Student: The target is an endonuclease/exonuclease/phosphatase domain-containing protein from the PACMAD clade: MNLSSILVWNARGLNNKARRDCVRETILSSRADIICLQETKVSDLFPHLLLSVCGSEFDKFLTLPADGTRGGILIDWKGVVCQAISSRVDNYSVSVQFAGHDGMNWWFTGVYGPQEDELKI

The starting minibinder is: MPYPETRIILPPGDVEVSRDEDGNVVIRYRDVEIIVYGPAKVEIERLPDGSPVIIIEQEPDAMIIIR

Folding the sequences together gives this model.
Amino acid sequence: MNLSSILVWNARGLNNKARRDCVRETILSSRADIICLQETKVSDLFPHLLLSVCGSEFDKFLTLPADGTRGGILIDWKGVVCQAISSRVDNYSVSVQFAGHDGMNWWFTGVYGPQEDELKI
Amino acid sequence: MPYPETRIILPPGDVEVSRDEDGNVVIRYRDVEIIVYGPAKVEIERLPDGSPVIIIEQEPDAMIIIR
């Protein structure tokens, strides 16, 4: 496989424990090595929250904090399995460049915010 | 109100877009399958070198699985 297994989910908030439990169960069943959660609706993703949602295997992450009750992006991945080469956090996006199995690199980006401009890469 | 987007930039190669029997969007690239569950808008753009940019606007509860 040239890409890692990935789950992306517009999860509609992580402030409720029952929701966090549902997300964790879905992540486990997906067997994904890279997780992207959209609409986290949290401005501060501290380590305890990351553990309760994704588990200890997902030890590398980047976030775009929510703006009040809107947005929030988490990209979380297993550092043992995935090699991140480059990363970027902008006002409305968070991006990671991953090494491909065959040596060809690829980009994953989550985007959220006022969409006045064309799509970002 | 904007919905979140997912963007995936892949090395040059062919991309095929279809739907499965449940109406989910399926995107194929080499041996990779991207399945979009739930309502979504999907667009494929190309960089000058032929690299596909897969753009998915995700409505609430939409899920993307790449395997």

Tutor: The structures and binding effects here, however plausible, are predicted rather than measured.

Student: Suppose the binder has R to A at position 7, I to F at position 55 and R to T at position 67. Does it become a poorer binder?

Tutor: Yes, a predicted poorer one, in a different pose. R7, in the first strand, pairs its backbone with target T109 and rests against V111; A7 pairs with V111 instead. F55 only grazes target K120, and position 67 makes no lasting contact. The altered pairing may hurt, but no substitution is isolated.

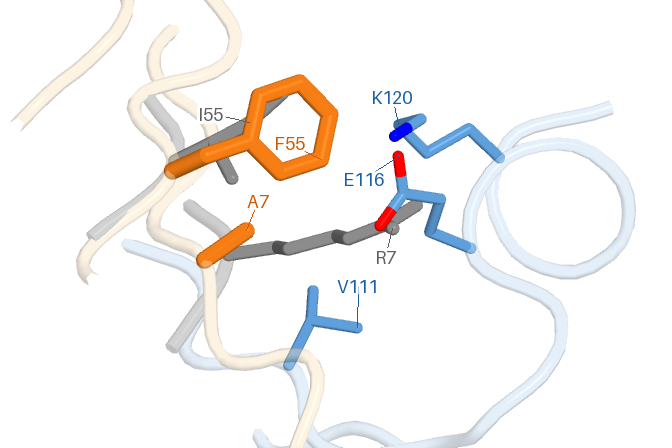
R to A at position 7 and I to F at position 55, with the old binder overlaid on the new pose, old side chains gray, new ones orange and target V111, E116 and K120 blue. These views use one predicted model apiece and draw its polar contacts as dashes; a bond that most other predictions lack is treated as absent in the text.

Student: Is binding preserved with I to T at position 35?

Tutor: Yes, predicted binding is essentially preserved. Neither side chain at this strand position engages the target. The parent sequence, our best so far, stays unchanged.

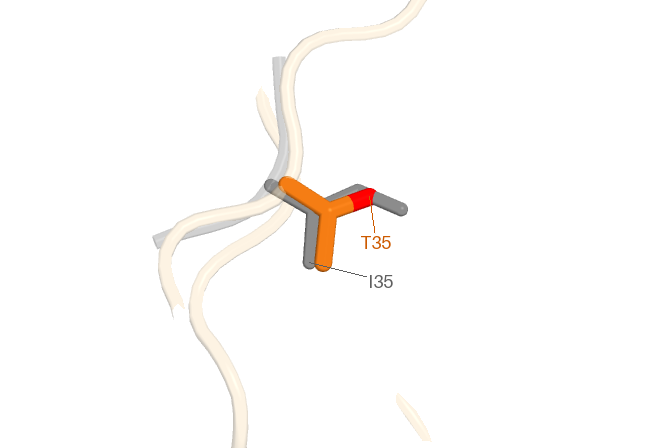
I to T at position 35, with no target residue near enough to show.

Student: Is a design with E to S at position 5, I to T at position 8 and I to L at position 9 tighter or looser?

Tutor: Looser, as modelled. These first-strand substitutions keep position 5's backbone bonds to target Q38 and V111, and position 9's pairing with W107. I8 lies against target F108, whereas T8 meets W106. A smaller, polar residue may suit that aromatic surface less, though the three effects are inseparable.

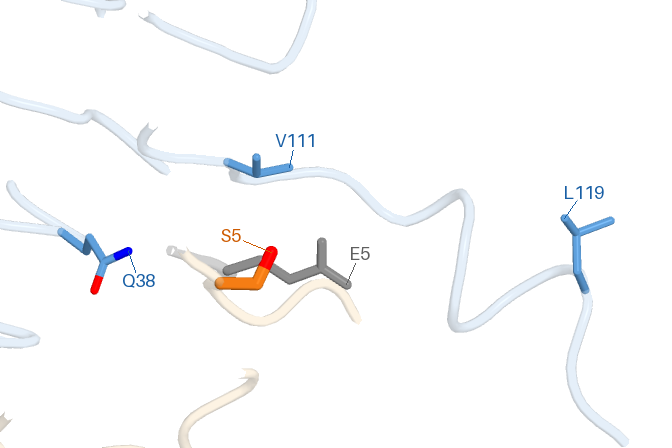
E to S at position 5, with target Q38, V111 and L119.

Student: Should I prioritize M to I at position 63?

Tutor: There is no particular reason to; predicted binding is unchanged. M63, in the last strand, touches target L7 and W9. Isoleucine keeps only W9, apparently enough hydrophobic contact, and the parent sequence retains methionine.

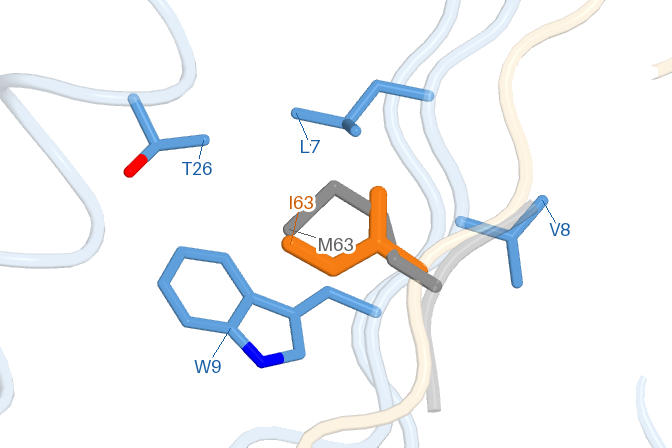
M to I at position 63, with target L7, V8, W9 and T26.

Student: True or false: E to S at position 43 makes a weaker binder.

Tutor: False; computed binding hardly shifts. This strand position has no stable target contact with or without its charge, and E43 stays.

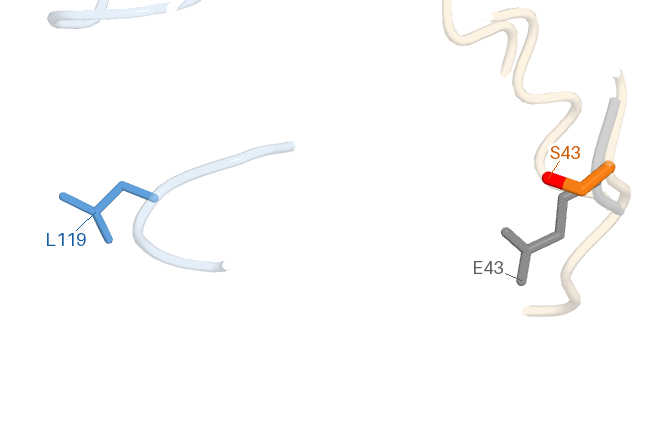
E to S at position 43, with target L119.

Student: Does M to W at position 63 weaken the interaction?

Tutor: Yes, it weakens the predicted interaction. Tryptophan meets target L7 and W9 just as methionine does, so the contacts don't explain it. Perhaps a large, rigid ring fits less comfortably than an aliphatic chain.

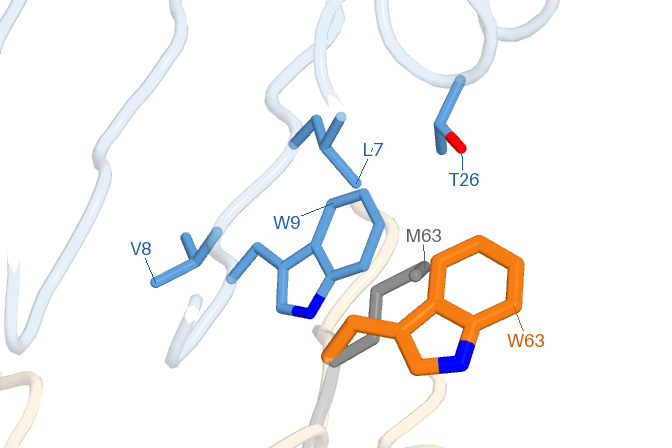
M to W at position 63, with target L7, V8, W9 and T26.

Student: With P to R at position 2, does the binder become poorer?

Tutor: No, it is predicted to be about as good. Proline in this loop brushes target Y112, G113 and Q115, and arginine only brushes Y112 and Q115. P2 stays.

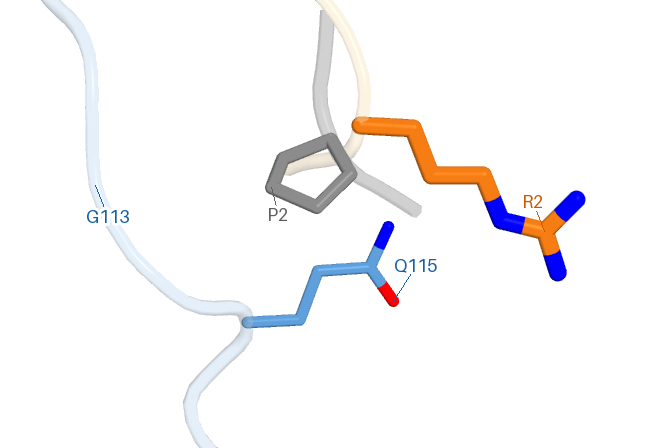
P to R at position 2, with target G113 and Q115.

Student: Is binding preserved with L to F at position 10?

Tutor: Preserved and improved, in the prediction. L10, in the first strand, touches only target L3, while F10 reaches M1, L3 and W106. Binder D31 and V32 also gain contact with target M1, D31 hydrogen-bonding to its backbone. The ring plausibly gathers these hydrophobic groups into a cluster. F10 joins the parent sequence.

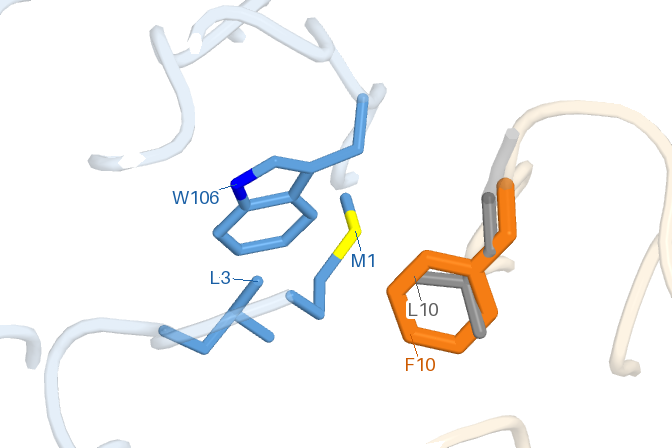
L to F at position 10, with target M1, L3 and W106.

Student: Relative to that parent sequence, is A to V at position 62 tighter or looser?

Tutor: Tighter, as computed, so V62 is kept. Both residues pair their backbone with target N10, and binder T6 loses contact with target V8, so contacts don't explain the gain. Valine favors strand conformations and may steady the last strand.

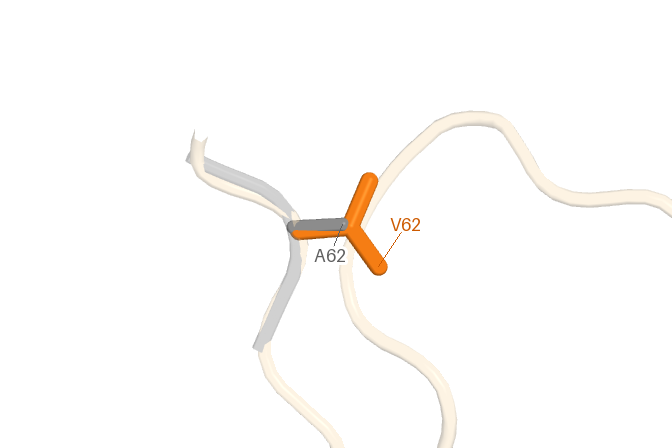
A to V at position 62, with no target residue near enough to show.

Student: Should I prioritize I to L at position 9, V to I at position 36 and E to Q at position 59 together?

Tutor: Yes; predicted binding rises, and all three enter the parent sequence. L9 keeps the pairing and side-chain contact with target W107, and position 36 stays off the interface. Loop residue 59 loses its backbone hydrogen bond to target N10, but binder Q58 now nestles against N10 and Q38. Binder I8 leaves target F108. No single substitution can take the credit.

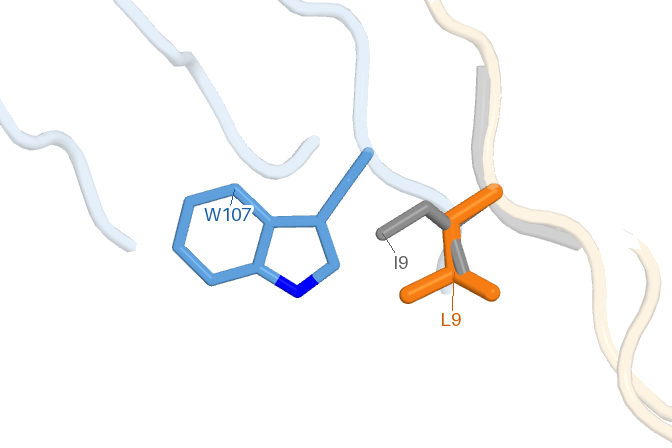
I to L at position 9, with target W107.

Student: True or false: T to L at position 6 makes a weaker binder.

Tutor: False; modelled binding scarcely moves. Both side chains lie against target V8 and F108, so extra hydrophobicity seems to add little. Binder Q58 loosens its contact with target N10, and T6 stays.

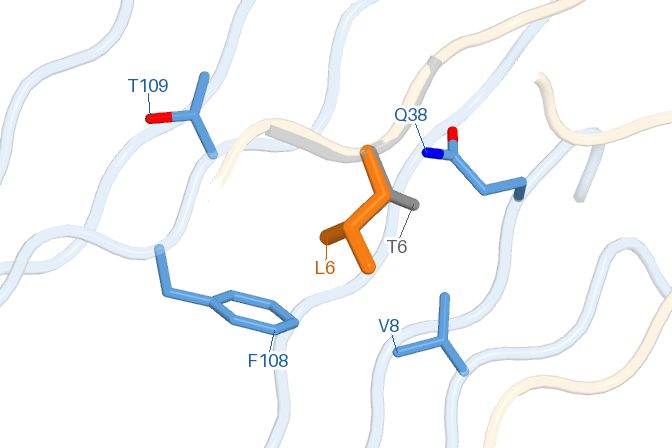
T to L at position 6, with target V8, Q38, F108 and T109.

Student: Does V to A at position 62 weaken the interaction?

Tutor: Yes, the predicted interaction weakens. Backbone pairing with target N10 survives, but binder Q58 no longer nestles against N10 and Q38. Valine may help hold this strand and the preceding loop in place, and it stays.

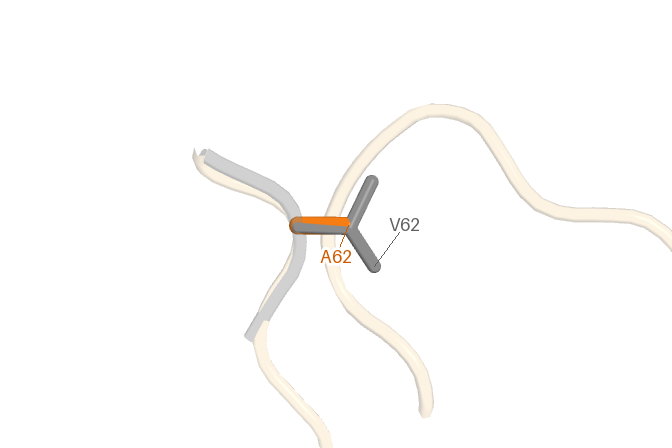
V to A at position 62, with no target residue near enough to show.

Student: Suppose we have P to F at position 2, P to Y at position 11 and I to V at position 66. Is the binder poorer?

Tutor: Yes, predicted to be poorer. Where P2 only skims the target, F2 meets R70, Y92, Y112, G113 and P114, and binder Y3 pairs with G113. V66 keeps its pairing with target I6. However, Y11 keeps target M104 but loses proline's contact with M1, and binder D31 loses its hydrogen bond to target N2. Those losses may outweigh the gains, though the cause is not isolated.

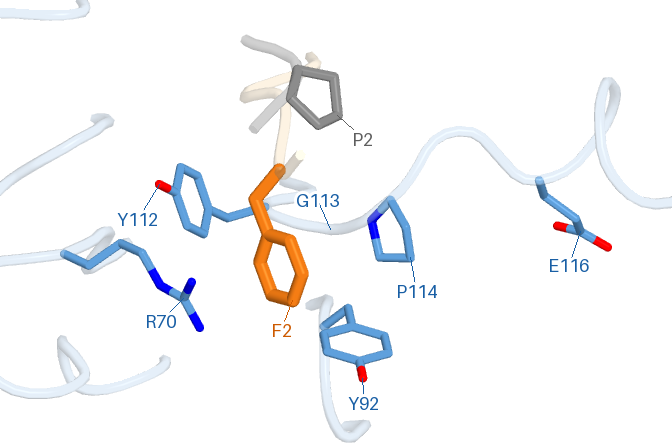
P to F at position 2, with target R70, Y92, Y112, G113, P114 and E116.

Student: Is binding preserved with Y to F at position 29, D to L at position 31 and V to L at position 62?

Tutor: No, predicted binding is greatly reduced. F29 loses tyrosine's contact with target M1. L31 still touches M1, but cannot make aspartate's hydrogen bonds to the M1 and N2 backbone. L62 loses the pairing with target N10 and merely grazes W9. Binder F10 and V32 also leave target M1, and F10 leaves L3. Two regions suffer at once, so the blame cannot be divided.

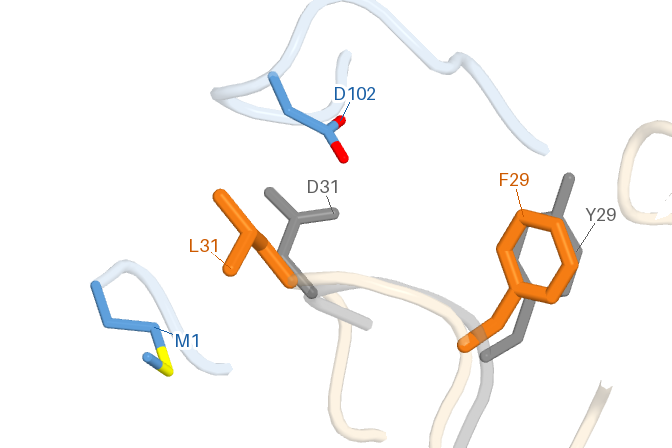
D to L at position 31 and Y to F at position 29, with the old binder overlaid on the new pose, and target M1 and D102.

Student: Is V to I at position 62 tighter or looser?

Tutor: Much looser, as modelled. Pairing with target N10 remains, yet binder F10 loses target M1 and L3, and binder D31 loses its bond to target N2. Isoleucine also favors strands, so that tendency cannot be the whole story. Its extra bulk may disturb the binder's own packing and shift distant contacts.

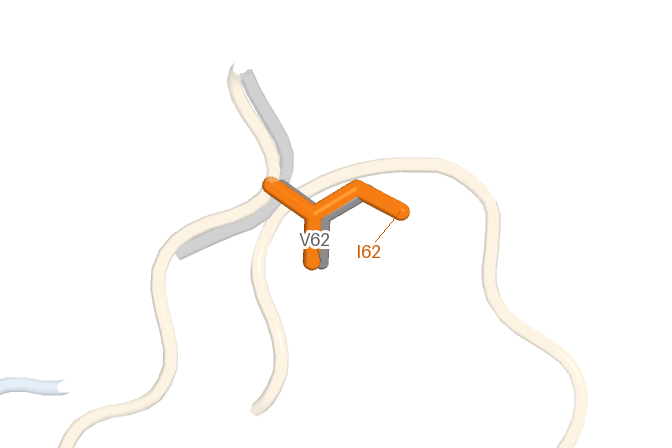
V to I at position 62, with no target residue near enough to show.

Student: Should I prioritize M to F at position 63?

Tutor: No, deprioritize it; predicted binding falls. In this parent sequence, M63 reaches target L7, W9 and T26. Phenylalanine misses T26, and binder Q58 loses target Q38. As with tryptophan, a rigid ring seems a poor fit.

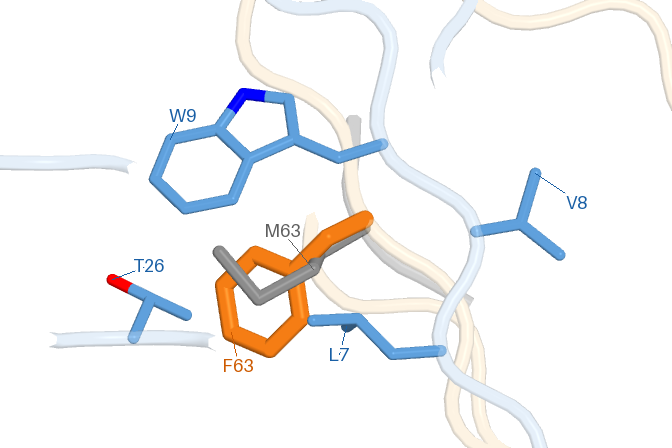
M to F at position 63, with target L7, V8, W9 and T26.

Student: Which design is best overall?

Tutor: The one carrying L9, F10, I36, Q59 and V62. It is predicted to bind far better than the start, with a confidently modelled interface: MPYPETRILFPPGDVEVSRDEDGNVVIRYRDVEIIIYGPAKVEIERLPDGSPVIIIEQQPDVMIIIR

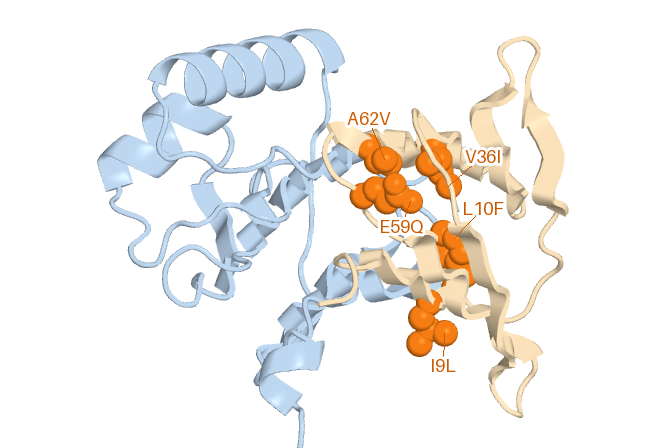
The final complex, with the target pale blue, the binder pale orange and side chains that differ from the start as orange spheres.

Student: What does this target want from a binder?

Tutor: The predictions favor two strands pairing with its backbone. Binder positions 5, 7 and 9 pair with target V111, T109 and W107, while 61, 62, 64 and 66 pair with N10, V8 and I6. Aliphatic side chains at 9, 64 and 66 cover the hydrophobic residues opposite, and binder D61 forms salt bridges with target R12 and R19.

They also favor phenylalanine at 10 against target M1, L3 and W106, with binder P11, Y29, V32 and the hydrogen-bonding D31 around the target's amino terminus. Position 62 does best with valine, and 63 with methionine or isoleucine. The single substitutions tried at 2, 6, 35 and 43 make little difference. The predictions argue against aromatic rings at 63, alanine or anything larger than valine at 62, and changes that disturb the cluster around target M1.